# Recognition of an Spx/MgsR Regulator by a Minibinder

The surface covered by the binder centred on a short loop of threonine, serine and glycine, followed by a helix with an exposed leucine. Beside it lay a cysteine and the threonines at the start of another helix, and around both stood several lysines and an arginine. This surface belonged to a transcriptional regulator of the Spx/MgsR family, and the binder was a helical protein of 67 residues.

Target sequence: MSVLFAEYPKCTTCQKAKKWLDAAGVSYEDRHIKEQNPSAEELKKWHQMSRLPLKKFFNTSGLLYKSMGLKDKLPGMSEEEQYALLATDGMLVKRPIVVGDDFVLVGFKEADWEKQLAGQQ

Starting binder: EIVLYEEQLERYAYIVEIIKKNPKAKFKNFRDFRRWMIREWELEEDEPSDEFEDTGIVVFRDYILSQ

The predicted pose of the binder on its target:
């Protein structure tokens, strides 16, 4: 089974996650989160499939999130507005993201990734 | 041997500018500085990324301690 691995190659967390995927033998398609940024439609599908709060899809410790004042603005935005916002710049999007057939993992959390991905051959 | 990439370099510059505008800001150690950064970004405990932490270490080591 092959999963989508949306990541930023310069991000050290993404580099750790990639090494983990390789060591675990997981087949993945590598997608550059900035150069091939997710669309609003993709983000909506991933969000619904993940069952996570939409805030988890934002790179909250990033400069762009901070400089745009998004902590204060997001509560006043609809989910559709938030999907559109995330789609404007991949650097706003939390990374890495793994998208499988019926699950989505957001951010690299080794225990969560092991539970979902271990034994995928 | 932490090497900062594009976004981290911009974050470094942003933090340095804030510190320069607050000349009375003093930090006893990295833990004190880290706490200040988390407050400045208004982050929850689980939100700092590895890249955020790395930027903080480099600012503390290369700017704050060099002053």
């Amino acid at each position: 089974m092959s999963v989508l691995f949306a990541e930023y190659p310069k991000c050290t967390t993404c580099q750790k996650a990639k090494k983990w995927l390789d060591a675990a033998g997981v087949s993945y398609e590598d997608r550059h989160i900035k150069e091939q940024n997710p669309s609003a439609e993709e983000l909506k599908k991933w969000h619904q499939m993940s069952r996570l709060p939409l805030k988890k899809f934002f790179n909250t410790s990033g400069l762009l999130y901070k400089s745009m004042g998004l902590k204060d603005k997001l509560p006043g935005m609809s989910e559709e507005e938030q999907y559109a916002l995330l789609a404007t710049d991949g650097m706003l999007v939390k990374r890495p993201i793994v998208v499988g057939d019926d699950f989505v993992l957001v951010g690299f959390k080794e225990a969560d990734w092991e539970k979902q991905l271990a034994g995928q051959q | 041997e932490i090497v900062l990439y594009e976004e981290q370099l911009e974050r470094y510059a942003y933090i340095v500018e804030i510190i320069k505008k607050n000349p009375k800001a003093k930090f006893k150690n990295f833990r004190d500085f880290r706490r200040w950064m988390i407050r400045e970004w208004e982050l929850e405990e689980d939100e700092p990324s590895d890249e955020f932490e790395d930027t903080g270490i480099v600012v503390f080591r290369d700017y704050i301690l060099s002053q």

Nothing was measured: the complexes were predicted, and effects on binding were inferred from computed assessments of their interfaces. Each variant was made from the best design so far, and all substitutions were in the binder.

## 1. Y to N at position 5, G to L at position 56

The binder's loop residue Y5 rested against target K10, while G56, in helix 3, had no lasting contact with the target. The variant outperformed the starting design in silico, and both substitutions were carried forward. N5 only grazed target Y8 and K10, and L56 found no steady partner, so the contacts did not explain the gain.

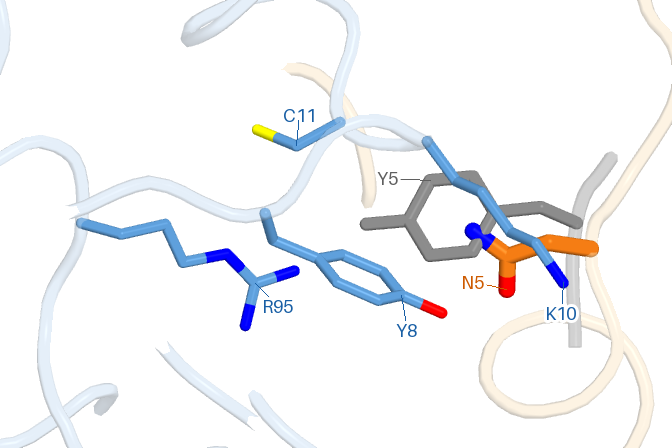
Y to N at position 5, with the old side chain gray, the new one orange, and target Y8, K10, C11 and R95 blue. Dashes in these pictures mark polar contacts in a single prediction; some don't hold up in repeat predictions, and the text doesn't count them.

## 2. E to Y at position 51

In binder helix 3, E51 lay against target C11, hydrogen-bonded to the backbone of T12 and formed a salt bridge with R95. Predicted affinity decreased. Y51 kept only the contact with C11, suggesting that a neutral ring could not replace a carboxylate at this polar site.

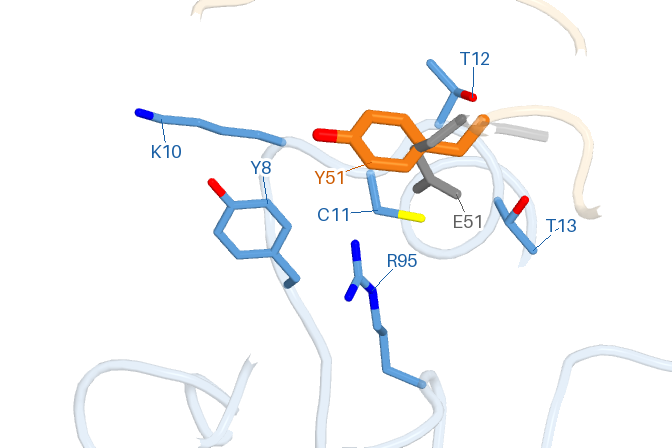
E to Y at position 51, near target C11, T12, T13 and R95.

## 3. Y to E at position 14, D to E at position 46

Y14, in binder helix 1, covered target L63 and K66, and the loop residue D46 paired with target K56. This variant was far inferior by the score, and the binder could not be placed reliably. Losing the aromatic cover over leucine was a plausible cause, although the longer acid at position 46 may have contributed.

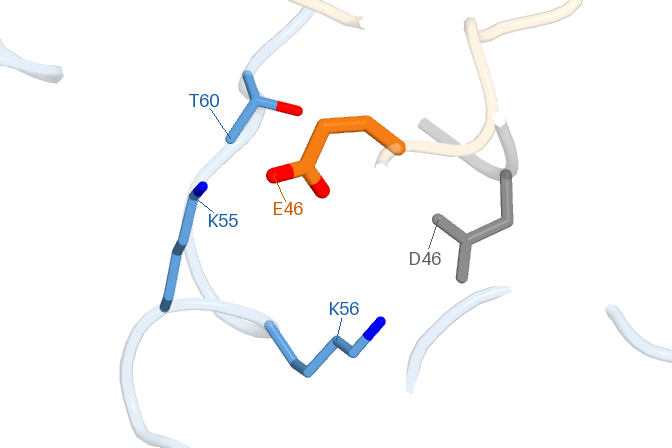
D to E at position 46, overlaid on the earlier design's pose beside target K55, K56 and T60.

## 4. W to N at position 41

W41, in binder helix 2, pressed against target S61 and K66 and hydrogen-bonded to the backbone of T60. Predicted affinity decreased sharply. No dependable binding arrangement emerged, probably because asparagine, though able to donate a hydrogen bond, lacks the broad face of an indole.

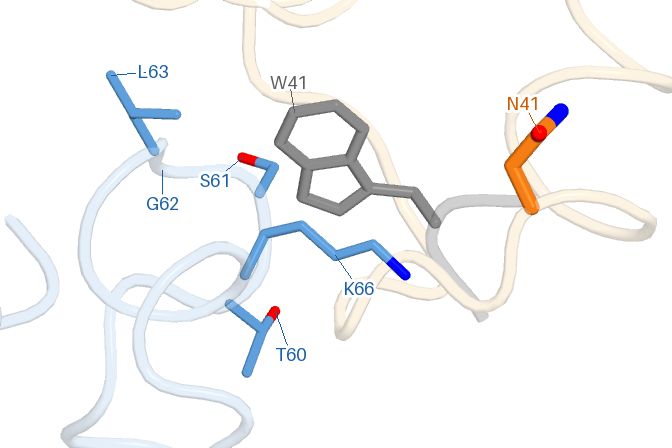
W to N at position 41, overlaid on the earlier design's pose near target T60, S61 and K66.

## 5. W to E at position 41

The same tryptophan, seated against target S61 and K66, was exchanged for an acid. The variant greatly underperformed in silico, again with an uncertain placement. Any attraction to K66 apparently could not make up for the ring's packing and its hydrogen-bond donor.

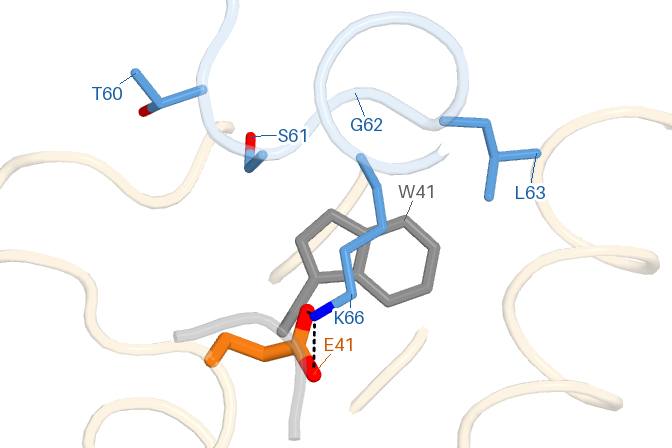
W to E at position 41, near target T60, S61 and K66.

## 6. E to N at position 10

E10, in binder helix 1, made only glancing contact with target L63. Predicted affinity increased, and the substitution was kept. N10 touched L63 just as lightly, while binder E51 gained a hydrogen bond to the backbone of target T13. The benefit may have been indirect, or may have come from removing a charge near a nonpolar side chain.

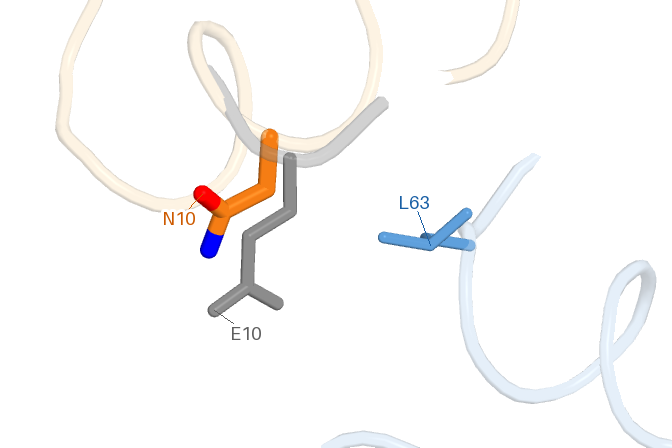
E to N at position 10, beside target L63.

## 7. L to K at position 43

L43, in the loop after binder helix 2, nestled against target T60 and S61. By the score, the variant was far inferior to the best design so far. The prediction gave no trustworthy pose, perhaps because a charged amine was costly to bury against an already positive surface.

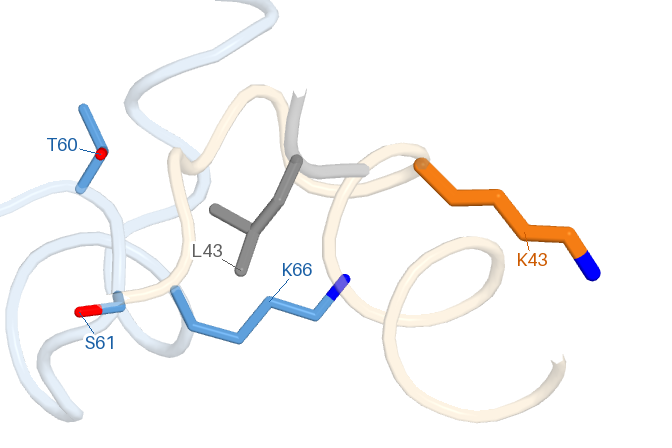
L to K at position 43, overlaid on the earlier design's pose near target T60, S61 and K66.

## 8. Y to R at position 14, E to A at position 40

Binder Y14 lay across target L63, K66 and S67, and E40, in helix 2, hydrogen-bonded through its backbone to K66. A large decrease in predicted affinity followed, and the binder's position became uncertain. Alanine could in principle keep a backbone bond, so suspicion fell on arginine beside K66. Both substitutions, however, made the binder less negative.

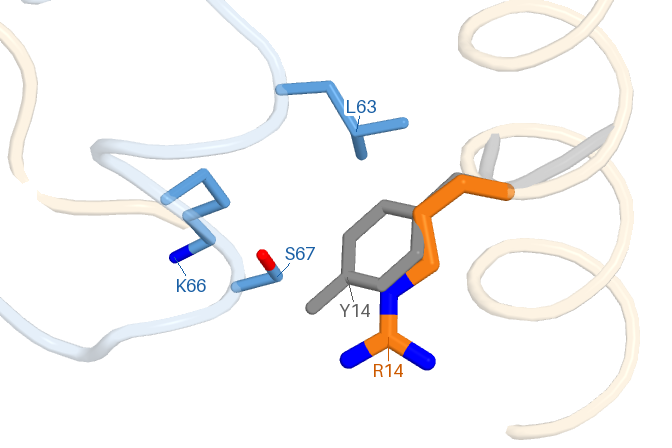
Y to R at position 14, overlaid on the earlier design's pose beside target L63, K66 and S67.

## 9. N to A at position 10, S to D at position 49

Binder N10 brushed target L63, while the loop residue S49 hydrogen-bonded to target S61 through both backbone and side chain. The pair proved superior by the score and was carried forward. A10 remained peripheral, and D49 kept the side-chain bond to S61. An added acid may have suited the basic surroundings, and alanine may have steadied helix 1, but their effects could not be separated.

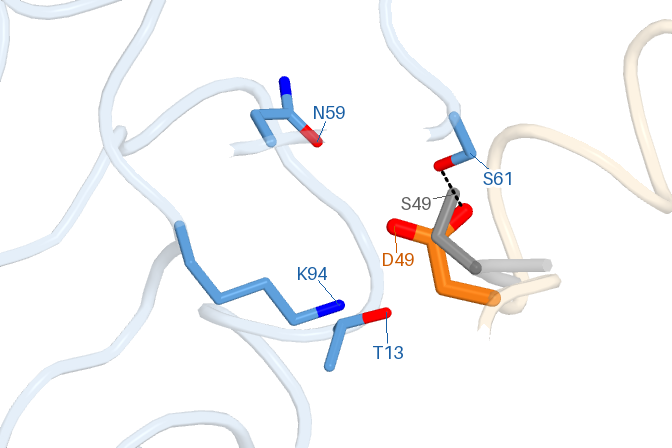
S to D at position 49, near target T13, N59, S61 and K94.

## 10. E to T at position 6, L to F at position 43

E6, in binder helix 1, formed a salt bridge with target K10, and L43 sat against target T60 and S61. The variant underperformed by a wide margin in silico. T6 scarcely reached K10, F43 touched S61 but not T60, and binder E47 lost its salt bridge to target K55. Lost charge pairing and a poorly fitting ring could each have contributed.

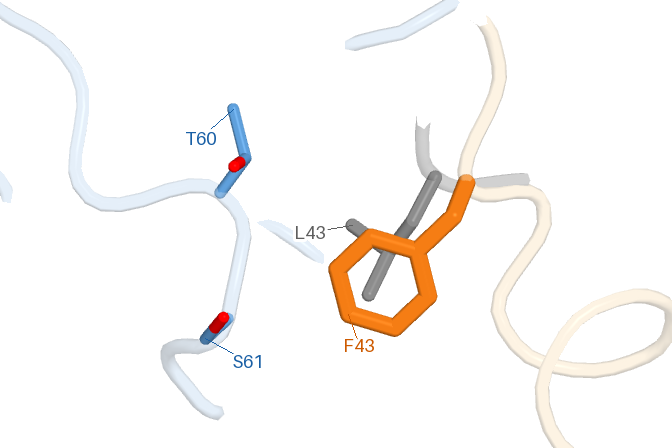
L to F at position 43, beside target T60 and S61.

## 11. R to M at position 11

R11, in binder helix 1, hydrogen-bonded to the backbone of target S61 and touched L63, but also lay close to the positive R95. Predicted affinity increased, making this the best design so far. M11 settled against target G62 and L63, and binder D50 and E51 regained hydrogen bonds to target T13 and T12, respectively. Methionine probably preserved nonpolar contact while relieving repulsion.

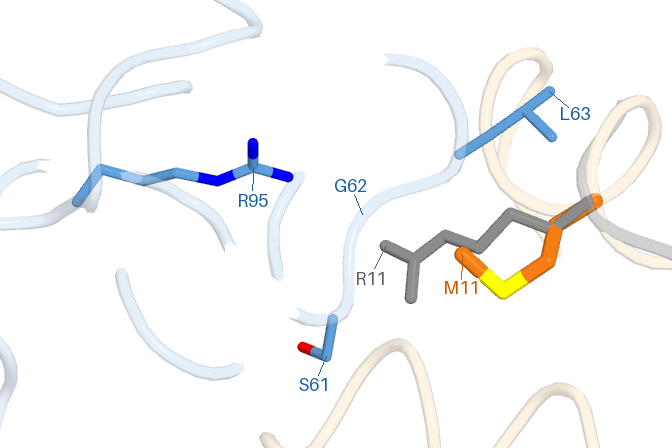
R to M at position 11, near target S61, G62, L63 and R95.

## 12. E to L at position 51

Binder E51 now touched target C11 and hydrogen-bonded to the backbones of T12 and T13 and the side chain of T13. Leucine was inferior by the score. It packed against target Y8 and C11 but made none of those bonds. The start of a helix exposes backbone NH groups, which likely favored an acid over a hydrocarbon.

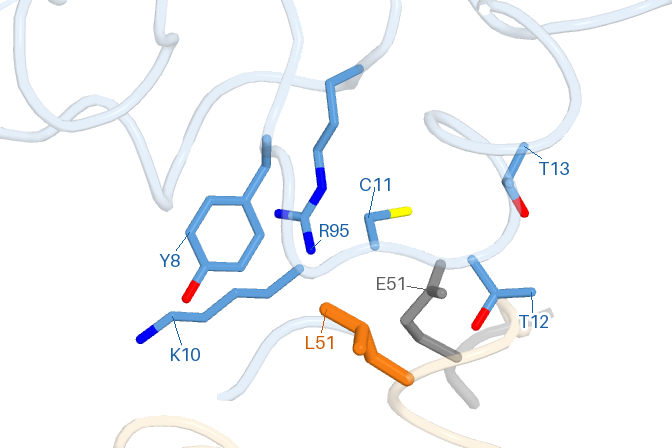
E to L at position 51, near target Y8, C11, T12 and T13.

## 13. E to Y at position 40, F to H at position 52

The backbone of binder E40 bonded to target K66, and F52, in helix 3, leaned on target S61. Predicted affinity decreased steeply, and no convincing complex was obtained. The more polar histidine may have weakened packing around S61, though the bulky tyrosine could also have been responsible.

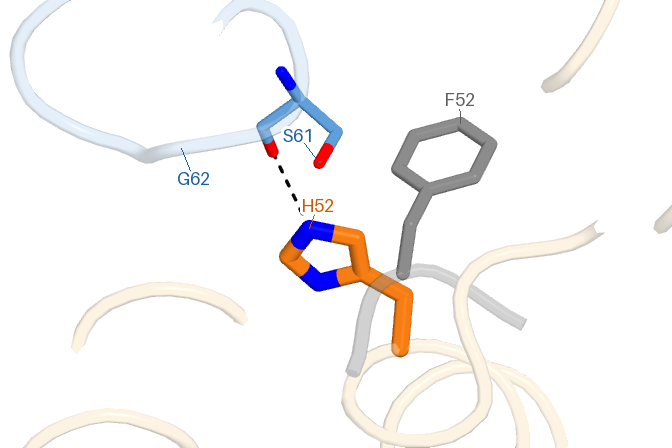
F to H at position 52, beside target S61 and G62.

## 14. W to F at position 36, E to D at position 51

W36, in binder helix 2, had no consistent target contact, whereas E51 engaged target C11, T12 and T13. The variant performed about equally in silico and was not adopted. F36 likewise lacked a steady partner, while D51 kept the C11 contact and the T12 backbone bond and paired with target R95. The carboxylate seemed to matter more than side-chain length.

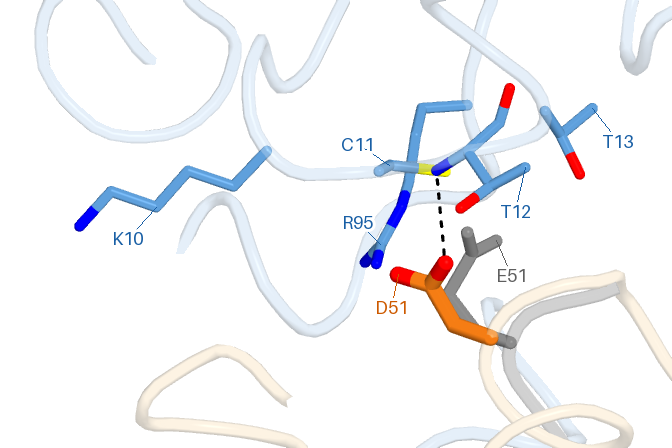
E to D at position 51, near target C11, T12, T13 and R95.

## 15. N to L at position 5, E to V at position 51

By this stage binder N5 rested on target K10 and hydrogen-bonded to its backbone, while E51 still held target C11, T12 and T13. The variant underperformed in silico. L5 kept the packing without the bond, and V51 merely skimmed target C11 and R95. The result fitted a preference for an acid at position 51, though it did not isolate that effect.

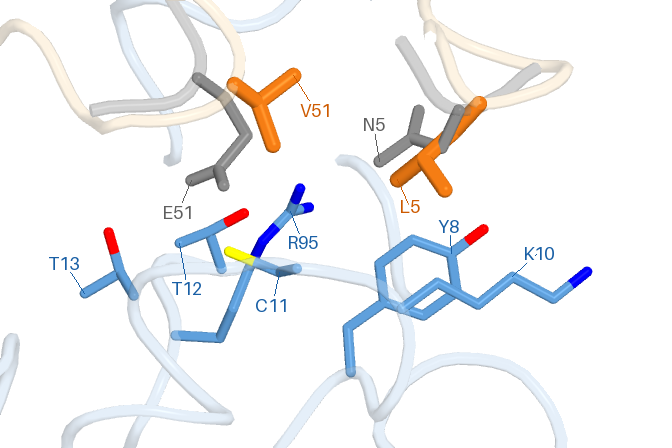
E to V at position 51 and N to L at position 5, near target K10, C11, T12, T13 and R95.

## 16. A to V at position 25

A25 occupied a binder loop away from the interface. Predicted affinity was essentially unchanged, and alanine was retained. V25 made no steady target contact either, which probably explained the indifference.

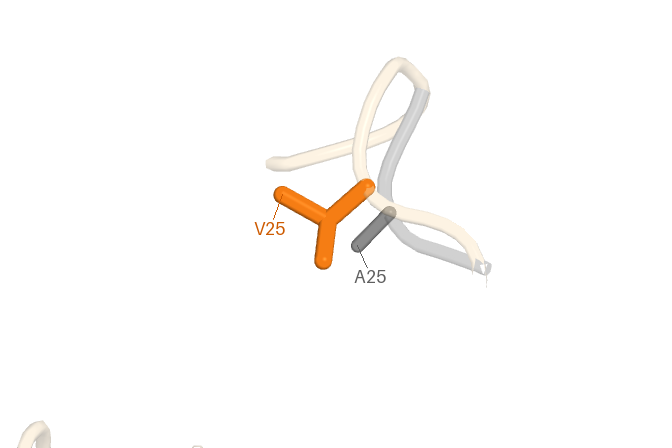
A to V at position 25, with no target residue near enough to be drawn.

## 17. L to N at position 43

Binder L43, in contact with target T60 and S61, gave way to a polar residue of similar size. The result was markedly inferior by the score. N43 hydrogen-bonded to the backbone of T60 but lost the packing, and binder D46 and E47 lost their salt bridges to target K56 and K55. Leucine may therefore have helped to position the neighbouring acids.

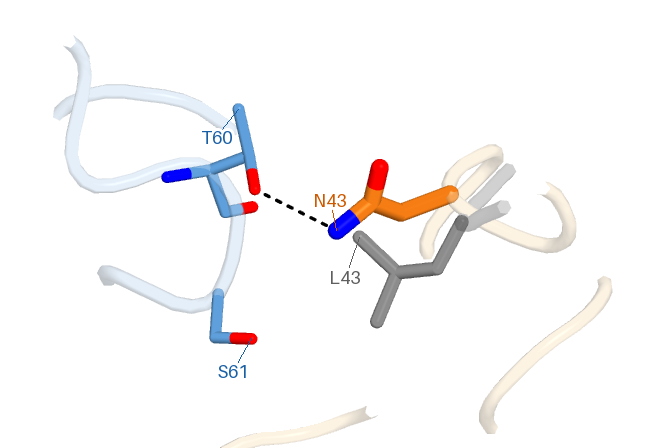
L to N at position 43, beside target T60 and S61.

## 18. E to W at position 47, F to S at position 52

The binder's loop residue E47 paired with target K55 and both touched and hydrogen-bonded to T60, while binder F52 lay on target S61. Predicted affinity decreased greatly. W47 packed against S61 and S52 hydrogen-bonded to it, but binder M11 lost target G62 and L63, and binder L43 lost S61. The interface appeared to have shifted, with new contacts that did not repay the losses.

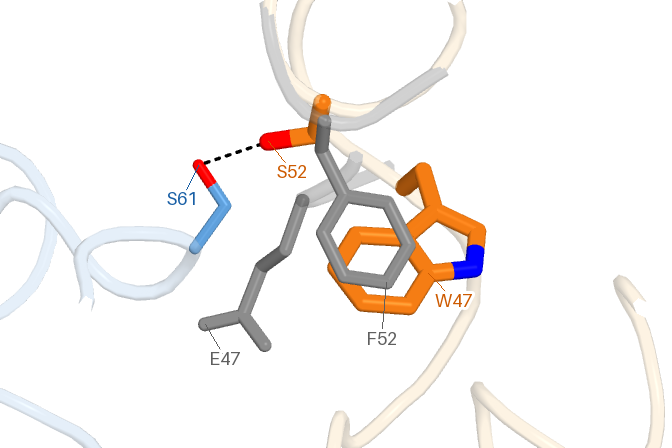
E to W at position 47 and F to S at position 52 near target S61, with the old binder overlaid on the new pose.

## The resulting design and the target's preferences

The best design overall was variant 11, which far outperformed the starting binder in silico. It carried N5, A10, M11, D49 and L56.

Final binder: EIVLNEEQLAMYAYIVEIIKKNPKAKFKNFRDFRRWMIREWELEEDEPDDEFEDTLIVVFRDYILSQ

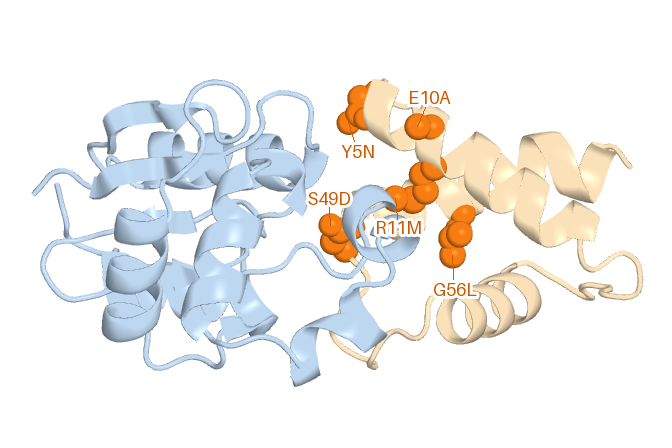
The whole final complex, with the target pale blue, the binder pale orange and the side chains that differ from the start as orange spheres.

The predictions favored nonpolar and aromatic cover over the target's stretch from T60 to S67. In the binder, this meant tryptophan at position 41, leucine at 43, and methionine rather than arginine at 11. Y14 and F52 appeared to belong to the same group, although they were only changed alongside other residues.

Around that centre, the predictions favored acids. Binder position 51 did best with glutamate or aspartate facing the start of the target helix at T12. Binder E6, E44, D46, E47 and D50 met target lysines, though none was tested alone. At the rim, a small neutral residue suited position 10, while a conservative change at the distant position 25 made little difference.

The changes to avoid, by these predictions, were polar or charged replacements for the central packing residues, positive charge near target R95, and loss of the carboxylate at binder position 51.